Engineer: What surface of the target does this binder cover? The target is a solute-binding periplasmic protein from Enterobacteriaceae, and the design is a 63-residue minibinder.

Target sequence: MKSRVGVPWFQMGYQPGRYLVQWAHGKPLNVLLMPGPDNAGGSKEMVEGFRAAIAGSPVRIVDIALGDNDIEIQRNLLQEMLERHPEIDVVAGTAIAAEAAMGEGRNLKTPLTVVSFYLSHQVYRGLKRGRVIMAASDQMVWQGELAVEQAIRQLQGQSVSDMSAHDFSSDAEKCRP

Starting binder: SSHIIHLIGMLKNTDNVDEEIEELIEEFKSYDDDDDDDDKIVLVSYTIDEFDGTKFVTLTLKV

This is the structural model for those sequences.
Amino acid sequence: MKSRVGVPWFQMGYQPGRYLVQWAHGKPLNVLLMPGPDNAGGSKEMVEGFRAAIAGSPVRIVDIALGDNDIEIQRNLLQEMLERHPEIDVVAGTAIAAEAAMGEGRNLKTPLTVVSFYLSHQVYRGLKRGRVIMAASDQMVWQGELAVEQAIRQLQGQSVSDMSAHDFSSDAEKCRP
Amino acid sequence: SSHIIHLIGMLKNTDNVDEEIEELIEEFKSYDDDDDDDDKIVLVSYTIDEFDGTKFVTLTLKV
């Protein structure tokens, strides 16, 4: 189901992917994607965007970890993925996933590079402290009047009672990344 | 110590890129509410790219 109503989900994945190809300068990178819930159309489009951006490059997606935008869930997913794929060089995902990755990175034998699909308070601190190398602006999330309101409510966990009036041309999404 | 980061934004109006870059930097700074060190954020360079009719800017910032 397409959930995109003004939010450029594909581009939110494409831009970090393109950035990583350039950042790597031809070197291989093993990327874990953590784009958020599997029931959100945005997560699927972000993965497709990232995949398109890295096509033909030595950057590869070693796995995709889907889960609700909750710090404990994202941390558990990351821990499982790091055990399964010790070769992971980069975590790219939601701001909550980036927060989890910054926390787990201090325990790793190999440095973990973190990329966030959007800003948050924690991502900002990570950028300032050198724990995150890149983020996309919140403006990419705020495209489209209705889609922006839905994204804000989902990120903040607000009641959906007001959302009953939103256009369902995009529906059925619970949370997005 | 200082280091380089990158911030990617979408250009809404391509007639005045400088103003939109200033807005992106101010949005970034607006997240600074628990570390009031006022460290300089220096715009080192930027690049503009286009995908599917939409223009994006990648800011290279020294923080």

Analyst: It covers an exposed strand and the helices flanking it. The binder's first strand pairs with the backbone of target I133, A135 and S137. Its helix rests against target L119, Y124 and L127, while its other strands reach the target helix running from F10 to Y19. All structures and outcomes here are computed predictions, and none has been confirmed by experiment. Each variant is compared with the reference, meaning the best design so far.

Engineer: Is E26A tolerated without loss of affinity?

Analyst: Yes, predicted affinity is about the same. Position 26 lies in the binder's helix, and neither glutamate nor alanine keeps a contact with the target.

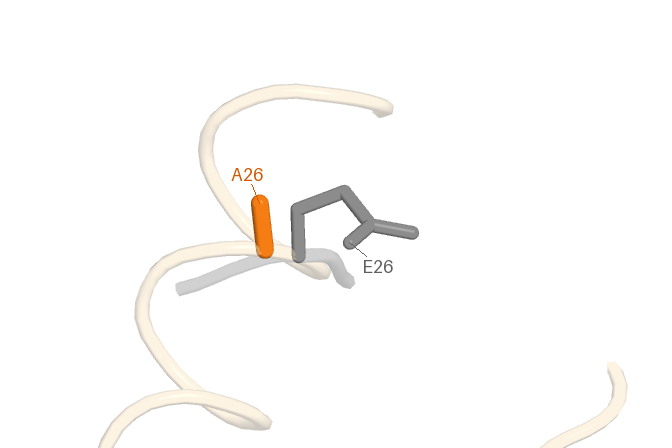
E26A, with no target residue near enough to draw; close-ups show the old side chain in gray, the new in orange and target residues in blue. In every panel, a dashed line is a polar contact in that particular model; the text goes by what most predictions agree on, which may be fewer bonds.

Engineer: Does binding rise after F56Y?

Analyst: No, it is predicted to stay flat. On the binder's third strand, phenylalanine lies against target Q11, Q15 and M140. Tyrosine keeps the glutamines but loses M140. Elsewhere, binder D39 gains a salt bridge to target K128, without net benefit.

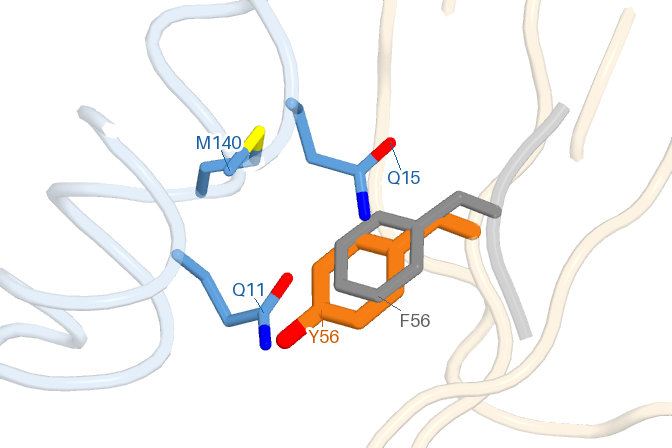
F56Y beside target Q11, Q15 and M140.

Engineer: Does F51W make this a weaker binder?

Analyst: Yes, far weaker in the prediction. Binder F51, on the second strand, nestles against target F10, Q11 and Y14. With tryptophan the binder cannot be placed reliably, so its contacts are unknown. The larger ring may simply not fit.

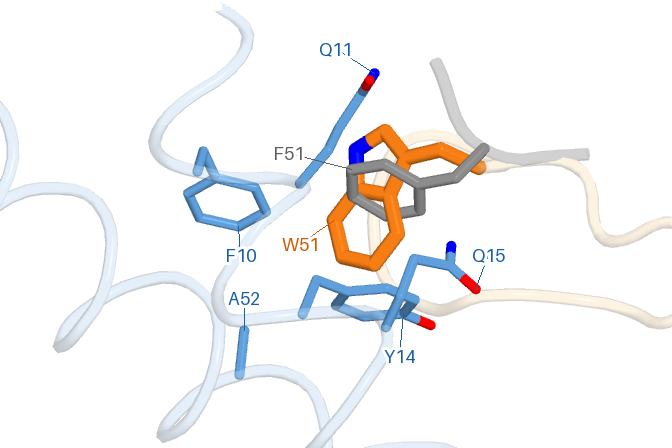
F51W overlaid on the earlier design's pose, with target F10, Q11, Y14 and Q15.

Engineer: Should K12Q be avoided?

Analyst: Not necessarily; it is modelled as neutral. This binder loop lysine only grazes target Q139 and Q143. Glutamine forms a hydrogen bond to Q143, which apparently adds little.

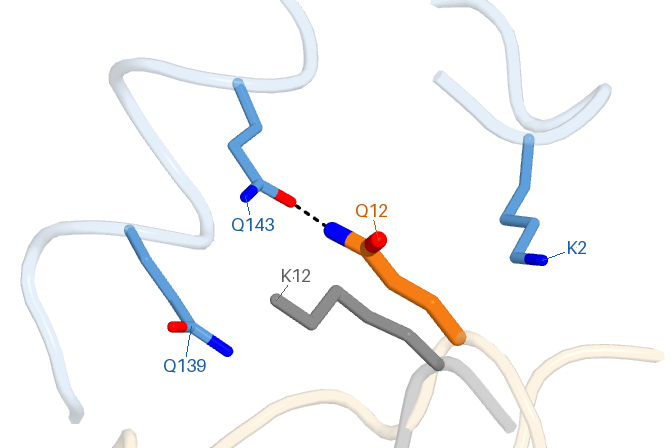
K12Q near target Q139 and Q143.

Engineer: Can the binder take D32W without losing affinity?

Analyst: No, predicted affinity falls sharply. Binder D32, in the loop after the helix, touches target Y124. Tryptophan also reaches target K128, but the binder shifts and its V63 loses contact with that lysine. The added bulk probably disturbs how the binder sits.

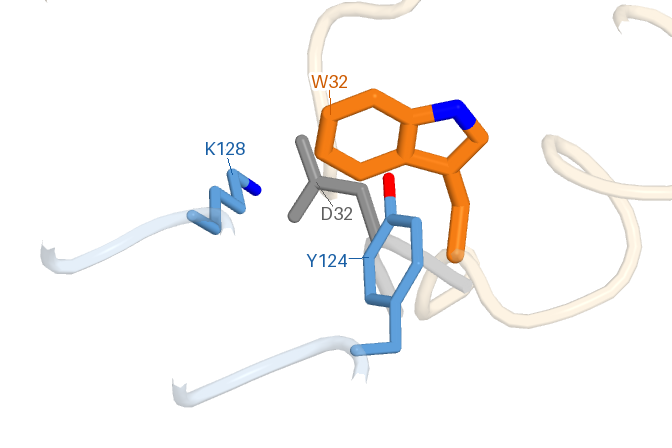
D32W with target Y124 and K128.

Engineer: Tell me whether binding rises after F56Q.

Analyst: No, computed binding stays level. Glutamine gives up the ring's contacts with target Q11 and M140, but stays against Q15 and hydrogen-bonds to it. That bond may compensate for the lost packing.

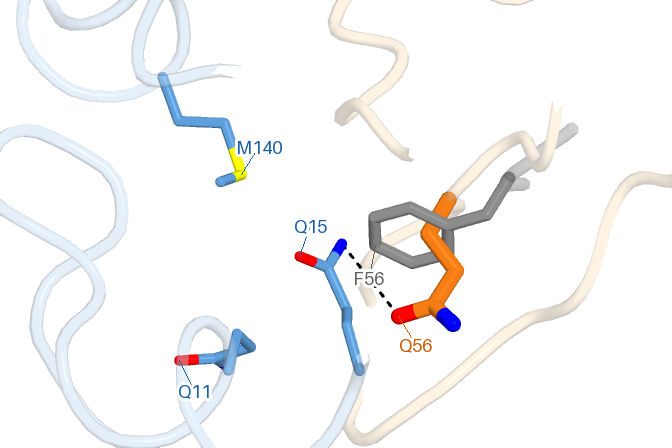
F56Q with target Q11, Q15 and M140.

Engineer: Does M10I weaken the binder?

Analyst: No, predicted binding is essentially unchanged. Methionine on the binder's first strand touches target Q143. Isoleucine keeps that contact and adds target M140, to no evident advantage.

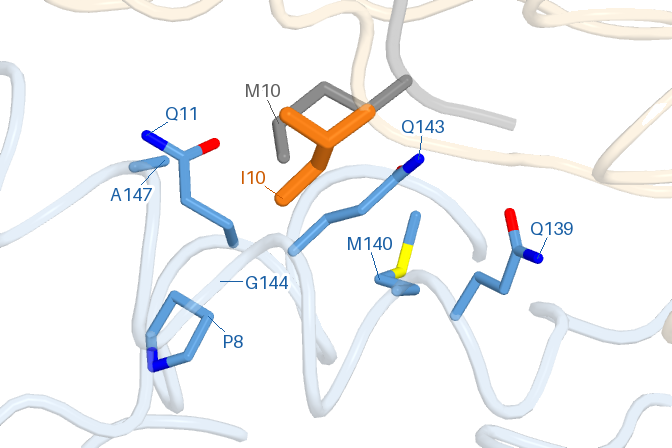
M10I among target residues including P8, Q11, M140 and Q143.

Engineer: Is Y31R a mutation to avoid?

Analyst: Yes, predicted binding drops steeply. From the binder's helix, tyrosine lies across target L119, S120, H121 and Y124, hydrogen-bonding to D138 and, through its backbone, to H121. Arginine keeps L119 and Y124 and forms a salt bridge with D138, but loses S120 and H121. Binder D32 also gains a hydrogen bond to target Y124 and a salt bridge to K128. These polar gains seem unable to replace the ring's fit.

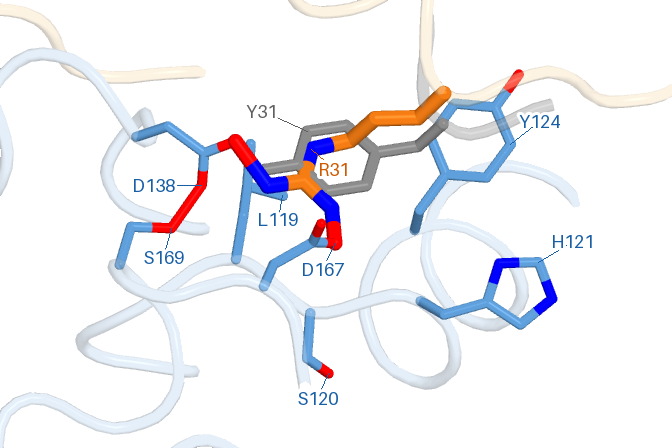
Y31R with target L119, S120, H121, Y124 and D138.

Engineer: Is F51Y tolerated with affinity intact?

Analyst: Yes, expected affinity is about the same. Tyrosine meets target F10, Q11 and Y14 as phenylalanine does, so there appears to be room for a hydroxyl.

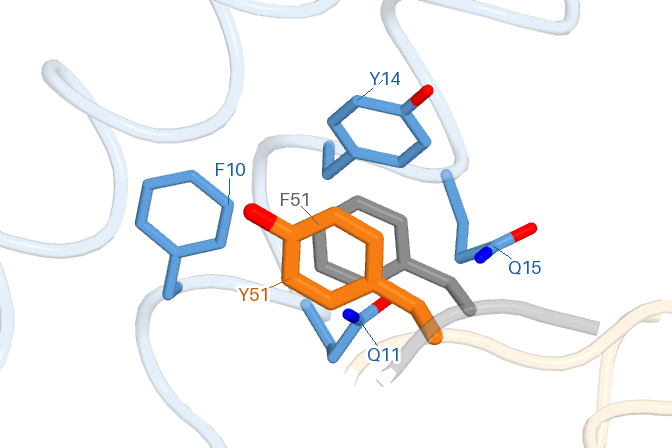
F51Y beside target F10, Q11, Y14 and Q15.

Engineer: Does binding go up with F56L?

Analyst: No, it is predicted to fall. Leucine retains target Q15 but loses Q11 and M140. Since tyrosine and glutamine are both tolerated, the position seems to need either a broad ring or a hydrogen bond to Q15, and leucine offers neither.

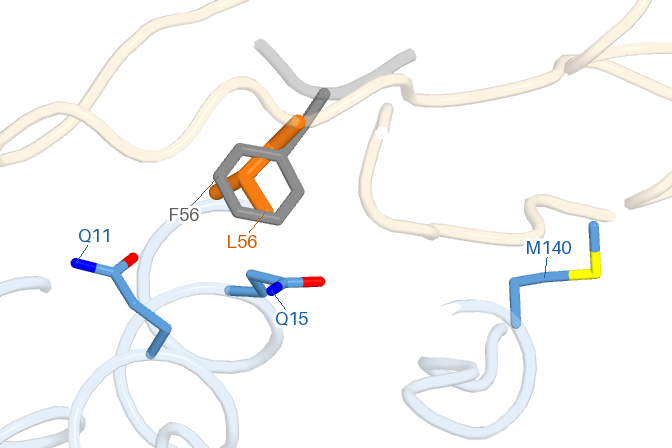
F56L with target Q11, Q15 and M140.

Engineer: Does F51H make the binder weaker?

Analyst: No, it is predicted to be stronger, and this variant becomes the reference. Histidine preserves the packing with target F10, Q11 and Y14 and adds a hydrogen bond to Q11. A compact polar ring plausibly suits this mix of aromatic and amide side chains.

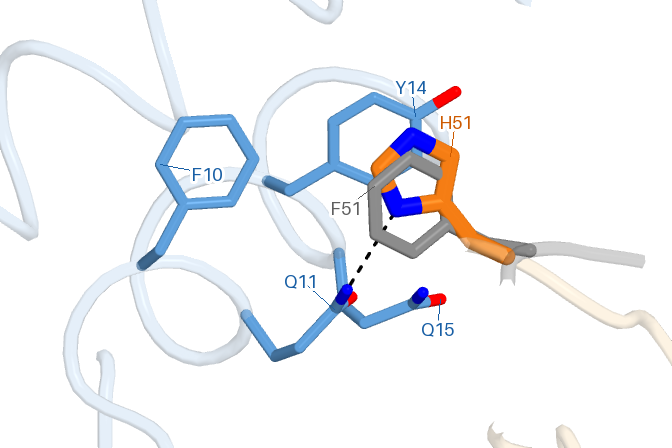
F51H beside target F10, Q11, Y14 and Q15.

Engineer: With F51H carried forward, should V42K be avoided?

Analyst: Not necessarily; the prediction is neutral. Neither valine nor lysine at this position on the binder's second strand makes lasting contact with the target.

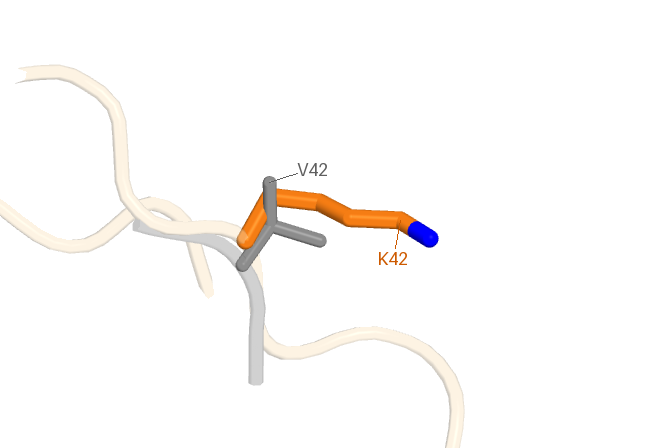
V42K, with no target residue close enough to show.

Engineer: Is L7K tolerated without a cost in affinity?

Analyst: No, the computed loss is large. Leucine on the binder's first strand rests against target L119. Lysine instead lies against target S137 and hydrogen-bonds to it. The binder shifts, its E27 loses hydrogen bonds to target S137 and the D138 backbone, and its M10 leaves target Q143. The charge probably both spoils a hydrophobic contact and displaces E27.

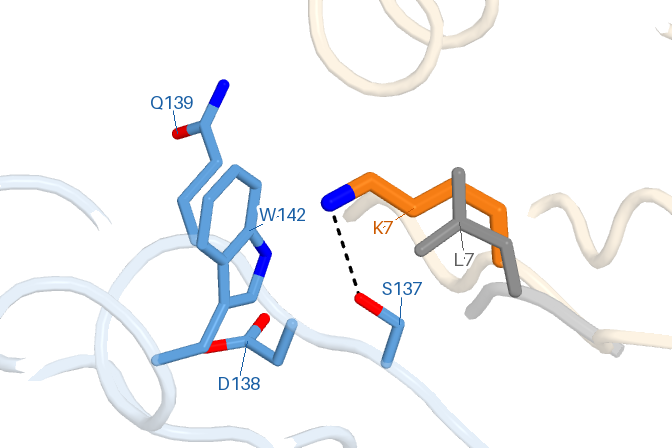
L7K, with the old binder overlaid on the new pose, near target S137, D138, Q139 and W142.

Engineer: Does binding increase after M10Y?

Analyst: No, modelled binding stays flat. Like isoleucine, tyrosine keeps methionine's contact with target Q143 and adds M140. The position appears to accept quite different shapes.

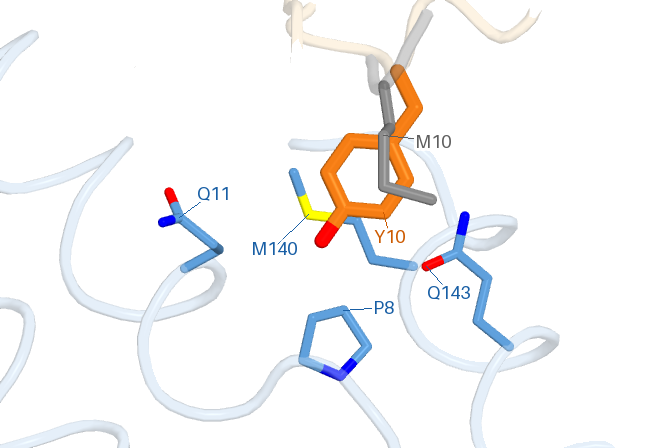
M10Y with target P8, Q11, M140 and Q143.

Engineer: Does Y31R weaken the binder when F51H is present?

Analyst: Yes, predicted binding is again far weaker. Arginine trades the hydrogen bond to target D138 for a salt bridge and loses S120 and H121, while binder E27 loses its bond to the D138 backbone. Binder L7 gains contact with target S137, and binder D32 a salt bridge to target K128, but these evidently fall short.

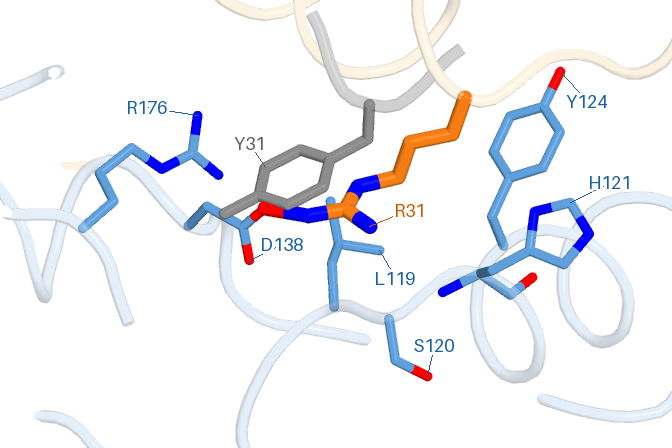
Y31R among target L119, S120, H121, Y124, D138 and R176.

Engineer: Should I8G be avoided?

Analyst: No, it boosts predicted binding and joins F51H in the reference. On the binder's first strand, glycine loses isoleucine's packing against target Q15 and M134 but keeps the backbone hydrogen bonds to A135 and S137. The binder shifts, moving its M10 from target Q143 to P8 and Q11, and binder E27 and Y31 lose their hydrogen bonds to target D138. The contacts alone do not explain the gain, though removing the side chain may let the binder settle more favorably.

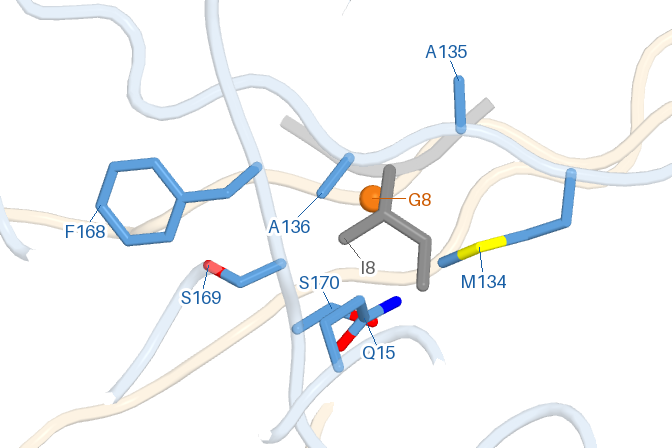
I8G near target Q15, M134, A135 and A136.

Engineer: Which design comes out best overall?

Analyst: The one carrying F51H+I8G. It is predicted to bind better than the start, and its interface is modelled with confidence.

Final binder: SSHIIHLGGMLKNTDNVDEEIEELIEEFKSYDDDDDDDDKIVLVSYTIDEHDGTKFVTLTLKV

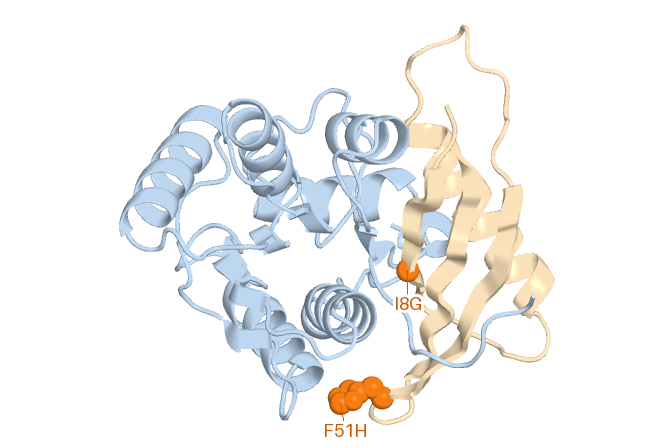
The whole final complex, with the target in pale blue, the binder in pale orange and the changes F51H+I8G as orange spheres.

Engineer: What does this target want from a binder?

Analyst: The predictions favor a strand that pairs through binder positions 6 and 8 with the backbone of target I133, A135 and S137. Glycine does better than isoleucine at 8, at least alongside H51. They also favor hydrophobic and aromatic cover around target L119 and Y124, supplied by binder L7, F28 and Y31, although the case for F28 rests on contacts alone.

At binder position 51 they prefer a single ring against target F10 and Y14, with histidine the best of those tried. Its hydrogen bond to target Q11 is absent from the final model, so that bond may not be the whole explanation. Binder position 56 accepts phenylalanine, tyrosine or glutamine, and positions 10, 12, 26 and 42 tolerate the mutations tried.

The choices to avoid in the binder are lysine at 7, arginine at 31, tryptophan at 32 or 51, and leucine at 56. An added contact or salt bridge does not by itself mean better predicted binding.